# Side-chain replacements in a minibinder against a T9SS type A sorting domain-containing protein

The target is a T9SS type A sorting domain-containing protein from Empedobacter.

Target sequence, possibly a single domain of the protein: GNSTQESKGNKGQSDFYLVKLGDKSVAAKRDDIEVYPNPTPDIVNVLINKEFEKATIEVYNLTGQHLQTKEVNYRSTPVSLGKYPAGVYILKIKTNNQTESIKIIKK

Starting minibinder sequence: PLDEDDREALKQVLKVLKEQKEAGDDNFDIPYEVAKDIIEDLPEGFKTNIDALIEAIEKALAQ

Structure prediction before any mutation:
Amino acid sequence: GNSTQESKGNKGQSDFYLVKLGDKSVAAKRDDIEVYPNPTPDIVNVLINKEFEKATIEVYNLTGQHLQTKEVNYRSTPVSLGKYPAGVYILKIKTNNQTESIKIIKK
Amino acid sequence: PLDEDDREALKQVLKVLKEQKEAGDDNFDIPYEVAKDIIEDLPEGFKTNIDALIEAIEKALAQ
């Protein structure tokens, strides 16, 4: 929002990526989950816009190594990647009955 | 058309996949998910077909 237009809904994977231009990059998003910024130099914020009883965020590198687990206590959860090398990571956002996987690029 | 960050991500995925293929590792779920996030219409069946996945990534990078 802000200066750059707002992410549009997720009509498909590619169009959503085309919206990652503005003053904040926006990752691919699901209907109810947003992550930003992506790419990130350090912290990525995970916003869960749906009701949930329990949620966790797990971080994995490309070889499948688990790096951290963070409990979600609020709708927005900051996740620090600052101690990891620049590269590609997967966030797995687990709500009670669902897991969503979102690619993060750490700079 | 891949932006620079996605292109670099696919290069890293490709490296990991080739190493996994050489090692006979059939667990490439994470590389597949990254590729699916970048490549439009990546088939679900490529989750279990490492050669097809590698080929798709190579084609995307060739563009």

All structures and effects on binding described here are computed predictions, not measurements.

## Asp3Phe

If we introduce Asp3Phe, should we expect the binder to improve? No, expect a decline from the baseline, meaning the best design so far, here the starting sequence.

Asp3 lies in a binder loop with no stable contact to the target, and phenylalanine finds none either. The contacts do not explain the decline, though leaving an aromatic ring exposed to water may be unfavorable. Asp3 stays.

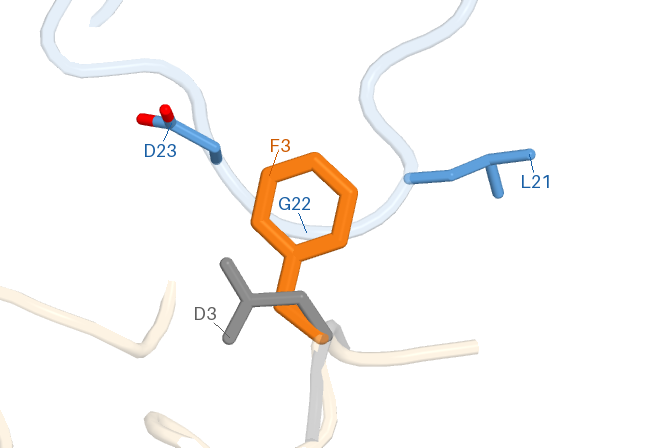
Asp3Phe near target Leu21, Gly22 and Asp23, with the old side chain in gray, the new one in orange and target residues in blue. Each close-up shows one of several predicted models, with close polar atoms joined by dashes; the text goes by what most predictions agree on, which may be fewer bonds.

## Glu33Tyr + Val34Pro

How would you describe the impact of Glu33Tyr + Val34Pro on binding? Strongly negative, most likely.

In the binder's second helix, Glu33 forms a salt bridge with target Lys92 and a hydrogen bond to Ser101, while Val34 rests against target Leu62, Val88, Ile90 and Lys103. The variant cannot be placed reliably on the target. Tyrosine removes a charge and proline tends to break helices, so either could be responsible. Neither is kept.

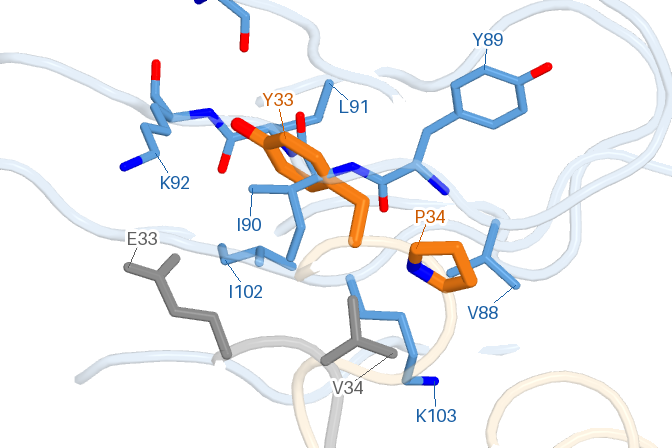
Glu33Tyr + Val34Pro with target residues including Val88, Ile90, Lys92 and Lys103.

## Glu33Gly

Does Glu33Gly render the binder less effective at binding the target? Yes, it is predicted to be less effective.

Glycine has no side chain to reach target Lys92 or Ser101, and the position loses its hold on the target. This suggests that the glutamate's polar contacts matter, although glycine may also loosen the helix. The baseline keeps Glu33.

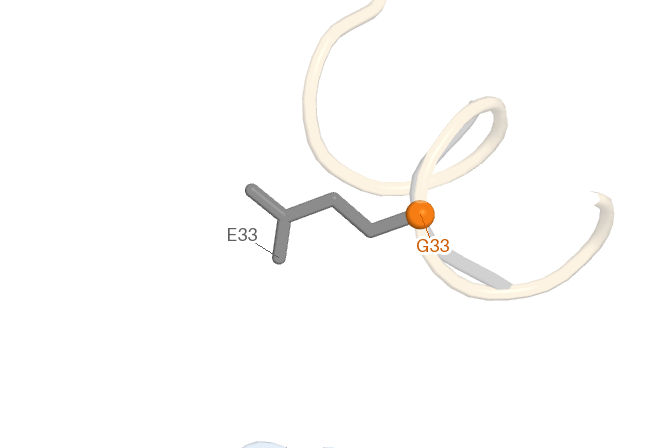
A close view of the binder's Glu33Gly replacement.

## Asp6Ser

Should Asp6Ser go into the affinity-maturation round? No, it is predicted to undermine binding.

Asp6, in the binder's first helix, forms a salt bridge with target Lys103. Serine is shorter and uncharged, and makes no lasting contact. The lost charge pairing is the likely cost.

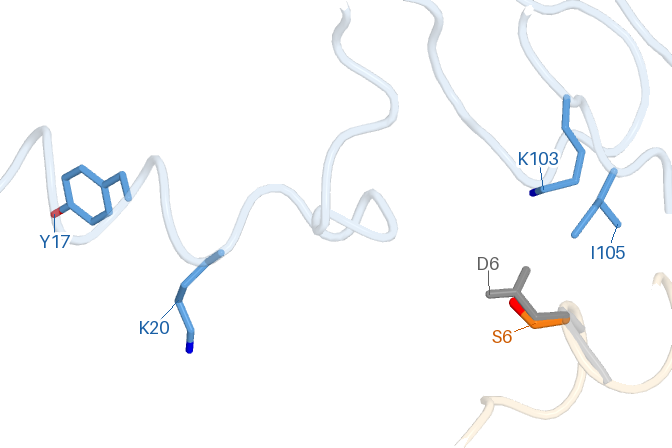
Asp6Ser with target Tyr17, Lys20, Lys103 and Ile105.

## Asp6Pro

How does binding shift, if at all, with Asp6Pro? In the prediction it shifts sharply downward.

The salt bridge to target Lys103 disappears and the binder moves, bringing Pro6 against target Val19. Binder Ile38 now touches Val19 too and makes a backbone hydrogen bond with target Lys20, while binder Ile39 meets target Tyr17. These contacts apparently cannot make up for the lost charge and a possibly distorted helix. Asp6 stays.

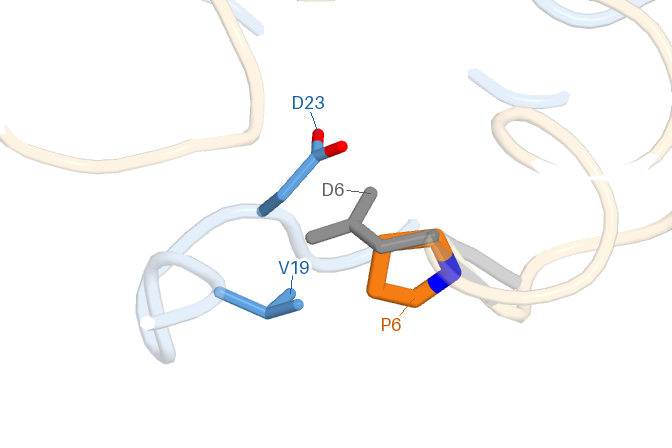
Asp6Pro with target Val19 and Asp23.

## Gln12Val + Glu40Asn

Does Gln12Val + Glu40Asn retain, exceed or fall short of the baseline's binding? It is expected to fall far short.

Gln12, in the first helix, only grazes target Leu62, Gly87 and Val88, whereas valine settles on Leu62. Binder loop position 40 has no stable partner before or after. The binder also shifts, and its Glu33 loses the salt bridge to target Lys92. That loss may explain the decline, but it cannot be assigned to either replacement. Both are dropped.

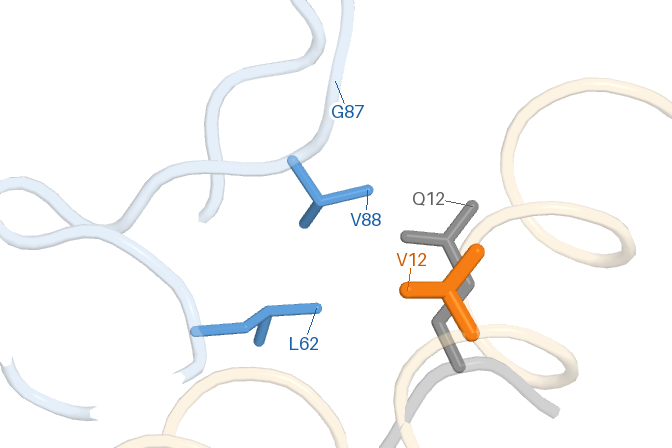
Gln12Val with target Leu62, Gly87 and Val88.

## Glu33Tyr + Asp37Gly

Should we expect an improvement from Glu33Tyr + Asp37Gly? No, expect a large decline.

The second helix gives up the acids that pair with target Lys92 and Lys103, and no dependable binding arrangement emerges. Removing negative charge opposite these lysines probably hurts, and glycine may weaken the helix as well. The baseline is unchanged.

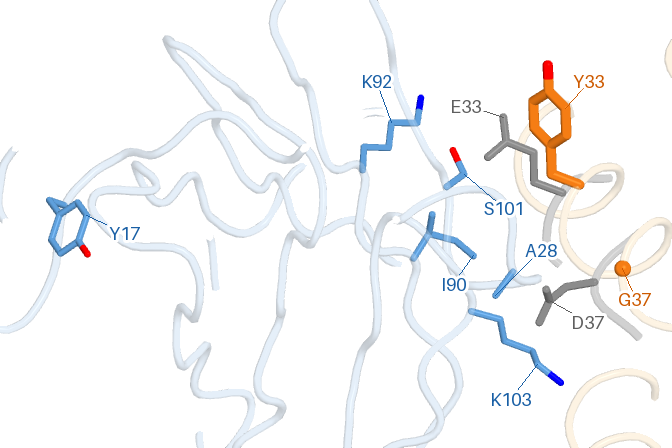
Glu33Tyr + Asp37Gly with target residues including Ile90, Lys92, Ser101 and Lys103.

## Glu40Leu

What impact does Glu40Leu have on binding? A negligible one, according to the prediction.

Neither glutamate nor leucine engages the target steadily from this binder loop, which probably explains why exchanging a charge for a hydrophobic group matters so little. The baseline keeps Glu40.

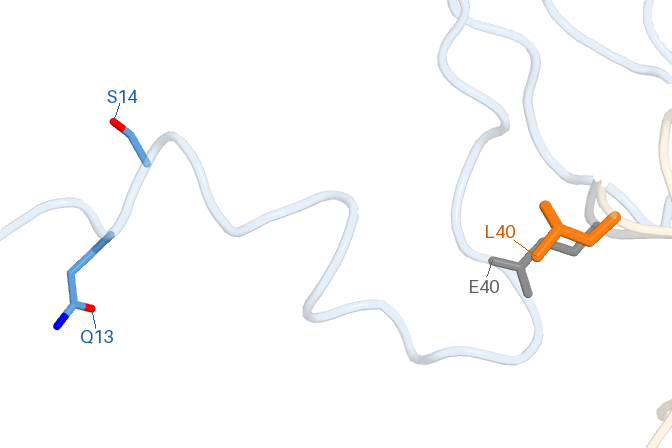
Glu40Leu with target Gln13 and Ser14.

## Asp5Leu + Ile38Leu

Does Asp5Leu + Ile38Leu make the binder less effective? Yes, it is modelled as far less effective.

In the first helix, Asp5 lies against target Ile105 and pairs with Lys107. In the second, Ile38 leans on target Lys103. The variant has no trustworthy placement, so its contacts are unknown. Losing the aspartate is the bigger chemical change, but leucine's different branching at position 38 could also matter. Neither replacement is kept.

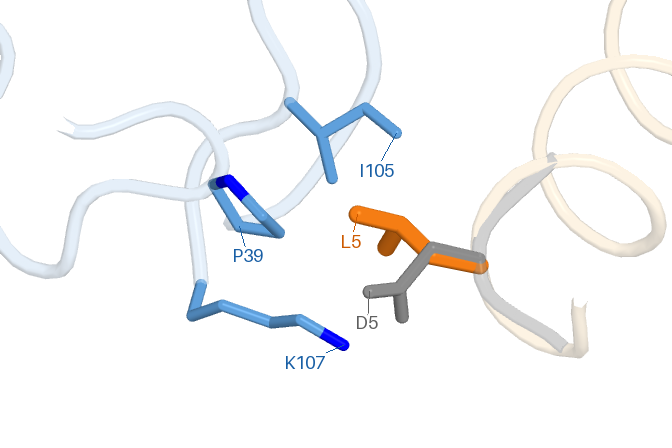
Asp5Leu with target Pro39, Ile105 and Lys107.

## Gln12Ile + Ile30Phe

Does Gln12Ile + Ile30Phe belong in the affinity-maturation round? Yes, it is predicted to boost binding, and this design becomes the baseline.

Where binder Gln12 only brushes the surface, isoleucine sits against target Gly87 and Val88. In the second helix, Phe30 keeps the contacts of Ile30 with target Tyr60, Leu62, Gly64 and Ile90, and also reaches Lys92. Both replacements plausibly cover this largely hydrophobic surface more fully, though their contributions cannot be separated.

Elsewhere, binder Glu8 gains a salt bridge with target Lys107, binder Ala9 meets target Ile105, and binder Val34 loses touch with target Leu62.

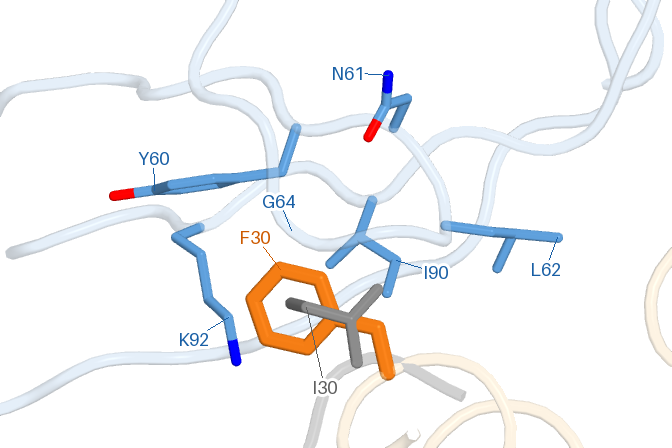
Ile30Phe with target Tyr60, Asn61, Leu62, Gly64, Ile90 and Lys92.

## Asp37Leu

Which way, if any, does binding move with Asp37Leu? Predicted binding stays about level.

Binder position 37 trades its salt bridge with target Lys103 for packing against Ile102. Binder Glu33 also gains contact with target Ile90, and binder Val34 returns to target Leu62. The added packing may offset the lost charge pair. With no clear gain, Asp37 stays.

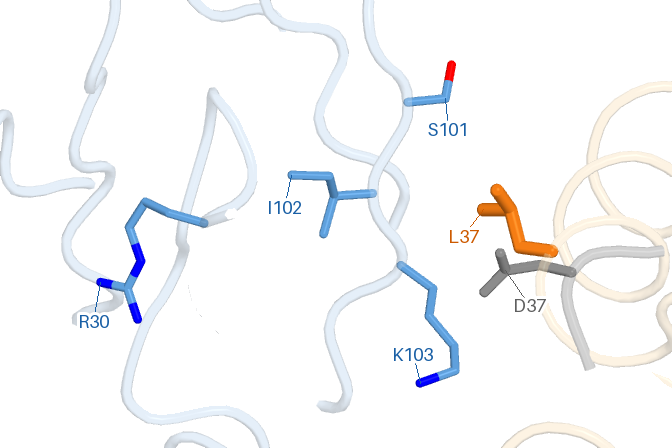
Asp37Leu with target Arg30, Ser101, Ile102 and Lys103.

## Pro31Met

Does Pro31Met match, exceed or fall short of the baseline? Its computed binding falls far short.

Pro31, in the second helix, has only a glancing contact with target Leu62, while methionine lies against that residue. Closer contact does not explain a poorer result. A long, flexible side chain may suit this spot badly, but that is conjecture. Pro31 stays.

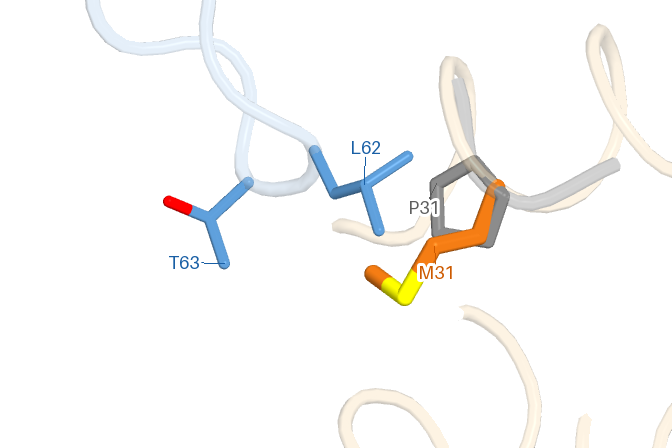
Pro31Met with target Leu62 and Thr63.

## Ile12Phe + Phe30His

If we introduce Ile12Phe + Phe30His, is the binder likely to improve? No, expect a steep decline.

Binder Phe12 still touches target Gly87 and Val88 and adds Ala86. Binder His30 keeps target Tyr60, Leu62, Gly64 and Ile90, loses Lys92, and forms a hydrogen bond to the backbone of Asn61. A polar ring may suit this hydrophobic patch poorly, or phenylalanine may be too bulky at position 12. Despite the new contacts, both are dropped.

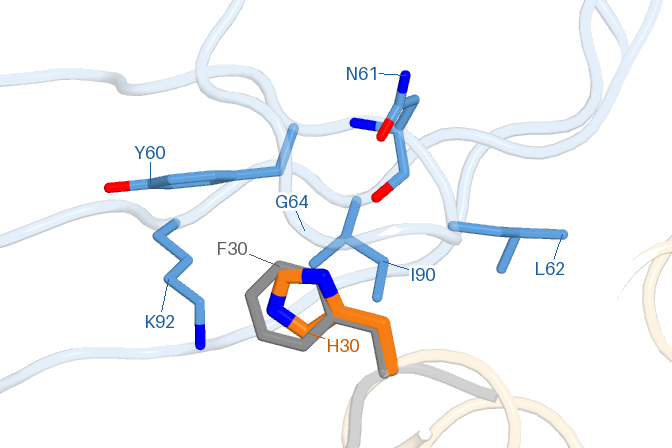
Phe30His with target Tyr60, Asn61, Leu62, Gly64, Ile90 and Lys92.

## Ala9Leu + Glu33Leu

How would you describe the effect of Ala9Leu + Glu33Leu on binding? The predicted effect is strongly negative.

Ala9, in the first helix, sits against target Ile105, where a larger side chain may not fit. Leucine at binder position 33 cannot reproduce the glutamate's polar bonds to target Lys92 and Ser101. No reliable complex is obtained, so both explanations remain tentative. The baseline stands.

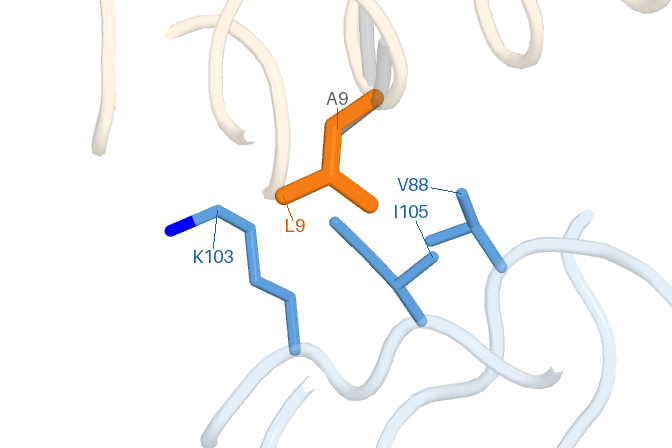
Ala9Leu with target Val88, Lys103 and Ile105.

## Glu8Ile + Phe30Leu

Is the binder less effective with Glu8Ile + Phe30Leu? Yes, much less effective in the prediction.

In the first helix, position 8 exchanges a salt bridge with target Lys107 for packing against Ile105. Binder Leu30 holds on to target Tyr60, Leu62 and Ile90 but no longer reaches Gly64 or Lys92. Reduced coverage of this patch, the lost charge, or both may be responsible. Neither replacement is kept.

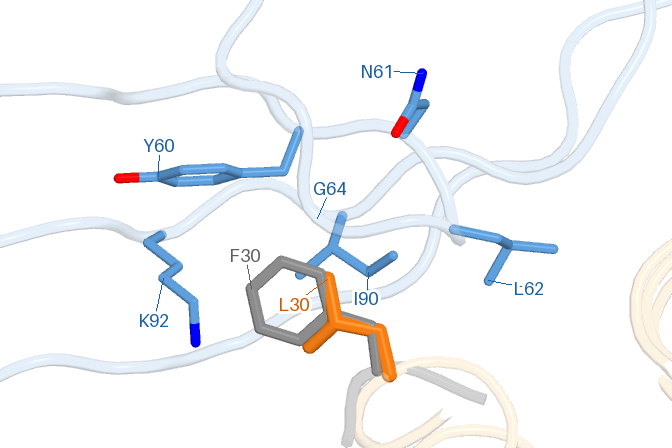
Phe30Leu with target Tyr60, Asn61, Leu62, Gly64, Ile90 and Lys92.

## Phe30Met

Should Phe30Met be taken into affinity maturation? No, it is expected to weaken binding.

Of the target patch under the phenylalanine, methionine touches only Leu62. The binder shifts, and its Asp6, Glu8 and Ala9 gain packing against target Lys103, Ile105 and Val88, respectively. Meanwhile its Asp5, Ile12 and Val16 part from target Pro39, Gly87 and Leu62. This single replacement suggests that the broad, rigid ring helps seat the whole binder.

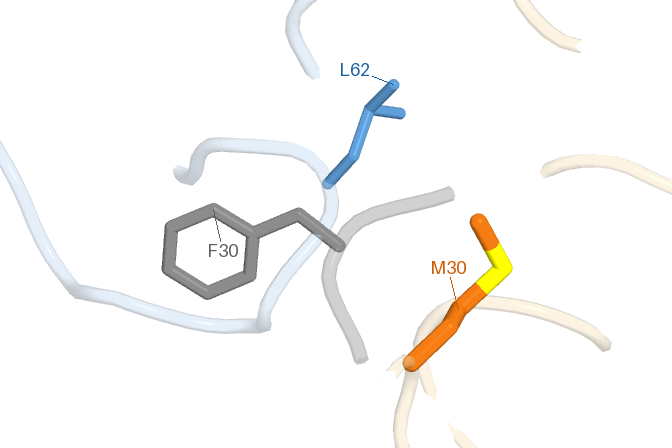
Phe30Met with target Leu62.

## Asp5Asn

Can you tell how binding shifts, if at all, with Asp5Asn? It is predicted to shift upward, and this design becomes the baseline.

Before the replacement, binder Asp5 rests on target Pro39. Asparagine keeps that contact and adds a hydrogen bond to the backbone of Asn38 in the same target loop. Its amide is similar in size to the carboxylate but can donate a hydrogen bond, which may explain the gain. The improvement comes even though binder Glu8 loses its salt bridge with target Lys107.

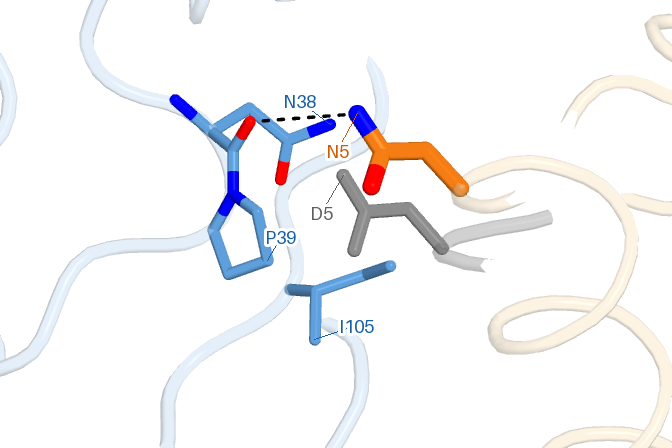
Asp5Asn with target Asn38, Pro39 and Ile105.

## Phe30Ser + Asp37Glu

Does Phe30Ser + Asp37Glu retain the baseline's binding, exceed it or fall short? It is predicted to fall short by a wide margin.

In the baseline, Phe30 covers the patch around target Tyr60 and Ile90, and Asp37 pairs with target Arg30 and Lys103. The variant finds no convincing position on the target. Small, polar serine probably cannot stand in for the ring, although glutamate's extra length could also upset the charge pairing. Both are dropped.

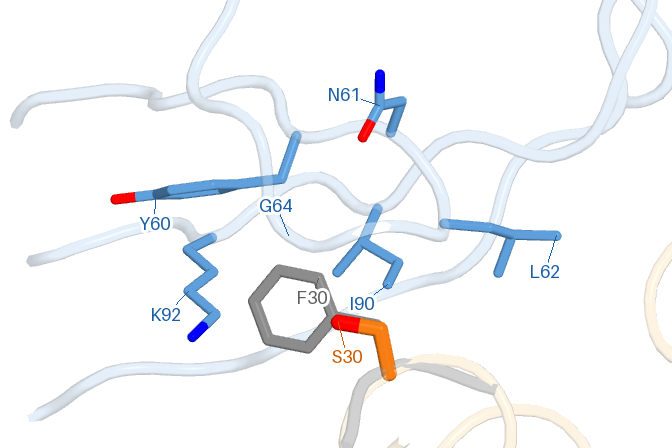
Phe30Ser with target Tyr60, Asn61, Leu62, Gly64, Ile90 and Lys92.

## Pro31Ile

Should we expect Pro31Ile to improve the binder? No, expect no meaningful change.

Isoleucine rests against target Leu62, which the binder's proline only skims. Methionine makes the same contact in an earlier baseline and fares much worse, so neither touching Leu62 nor losing proline seems to decide the outcome. Side-chain shape may matter more. Pro31 stays.

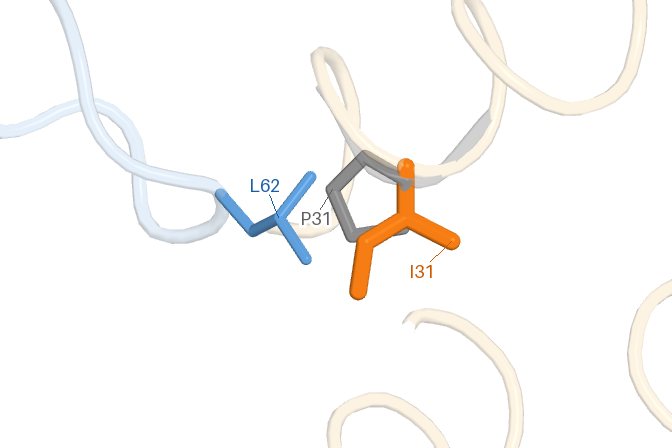
Pro31Ile with target Leu62.

## Asp5Asn + Gln12Ile + Ile30Phe

The best design overall carries Asp5Asn + Gln12Ile + Ile30Phe. It is predicted to bind far better than the starting design, and its interface is modelled with confidence.

Final sequence: PLDENDREALKIVLKVLKEQKEAGDDNFDFPYEVAKDIIEDLPEGFKTNIDALIEAIEKALAQ

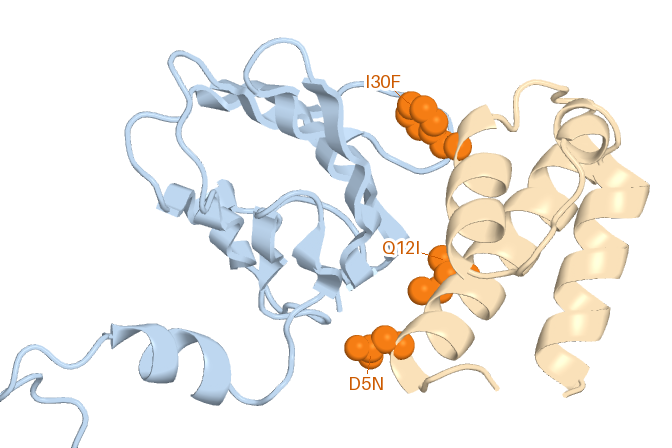
The whole final complex, with the target in pale blue, the binder in pale orange and the side chains that differ from the start as orange spheres.

## What this target wants from a binder

The predictions favor hydrophobic coverage of the target surface around Tyr60, Leu62, Val88 and Ile90. Phenylalanine at binder position 30 and isoleucine at 12, introduced together, serve best among the combinations tried. Around them, binder Val13 and Val16 meet target Leu62, binder Ala9 meets target Ile105, and binder Val34 and Ile38 lie along target Lys103, with Val34 also reaching Ile90.

They also favor acids opposite the target's lysines, especially binder Asp6 for Lys103 and binder Glu33 for Lys92 and nearby Ser101. Some salt bridges appear dispensable: binder position 37 tolerates leucine, and the best design does without a bridge to target Lys107. At binder position 5, a neutral amide that bonds to the backbone of target Asn38 is preferred.

The predictions argue against introducing proline or glycine at helical contact positions, removing the charge at 6 or 33, and placing methionine at 30 or 31. Designs with histidine, leucine or serine at 30 also fare badly, though each carries a second replacement. Hydrophobic side chains at binder loop positions 3 and 40, where they find no target partner, bring no predicted benefit.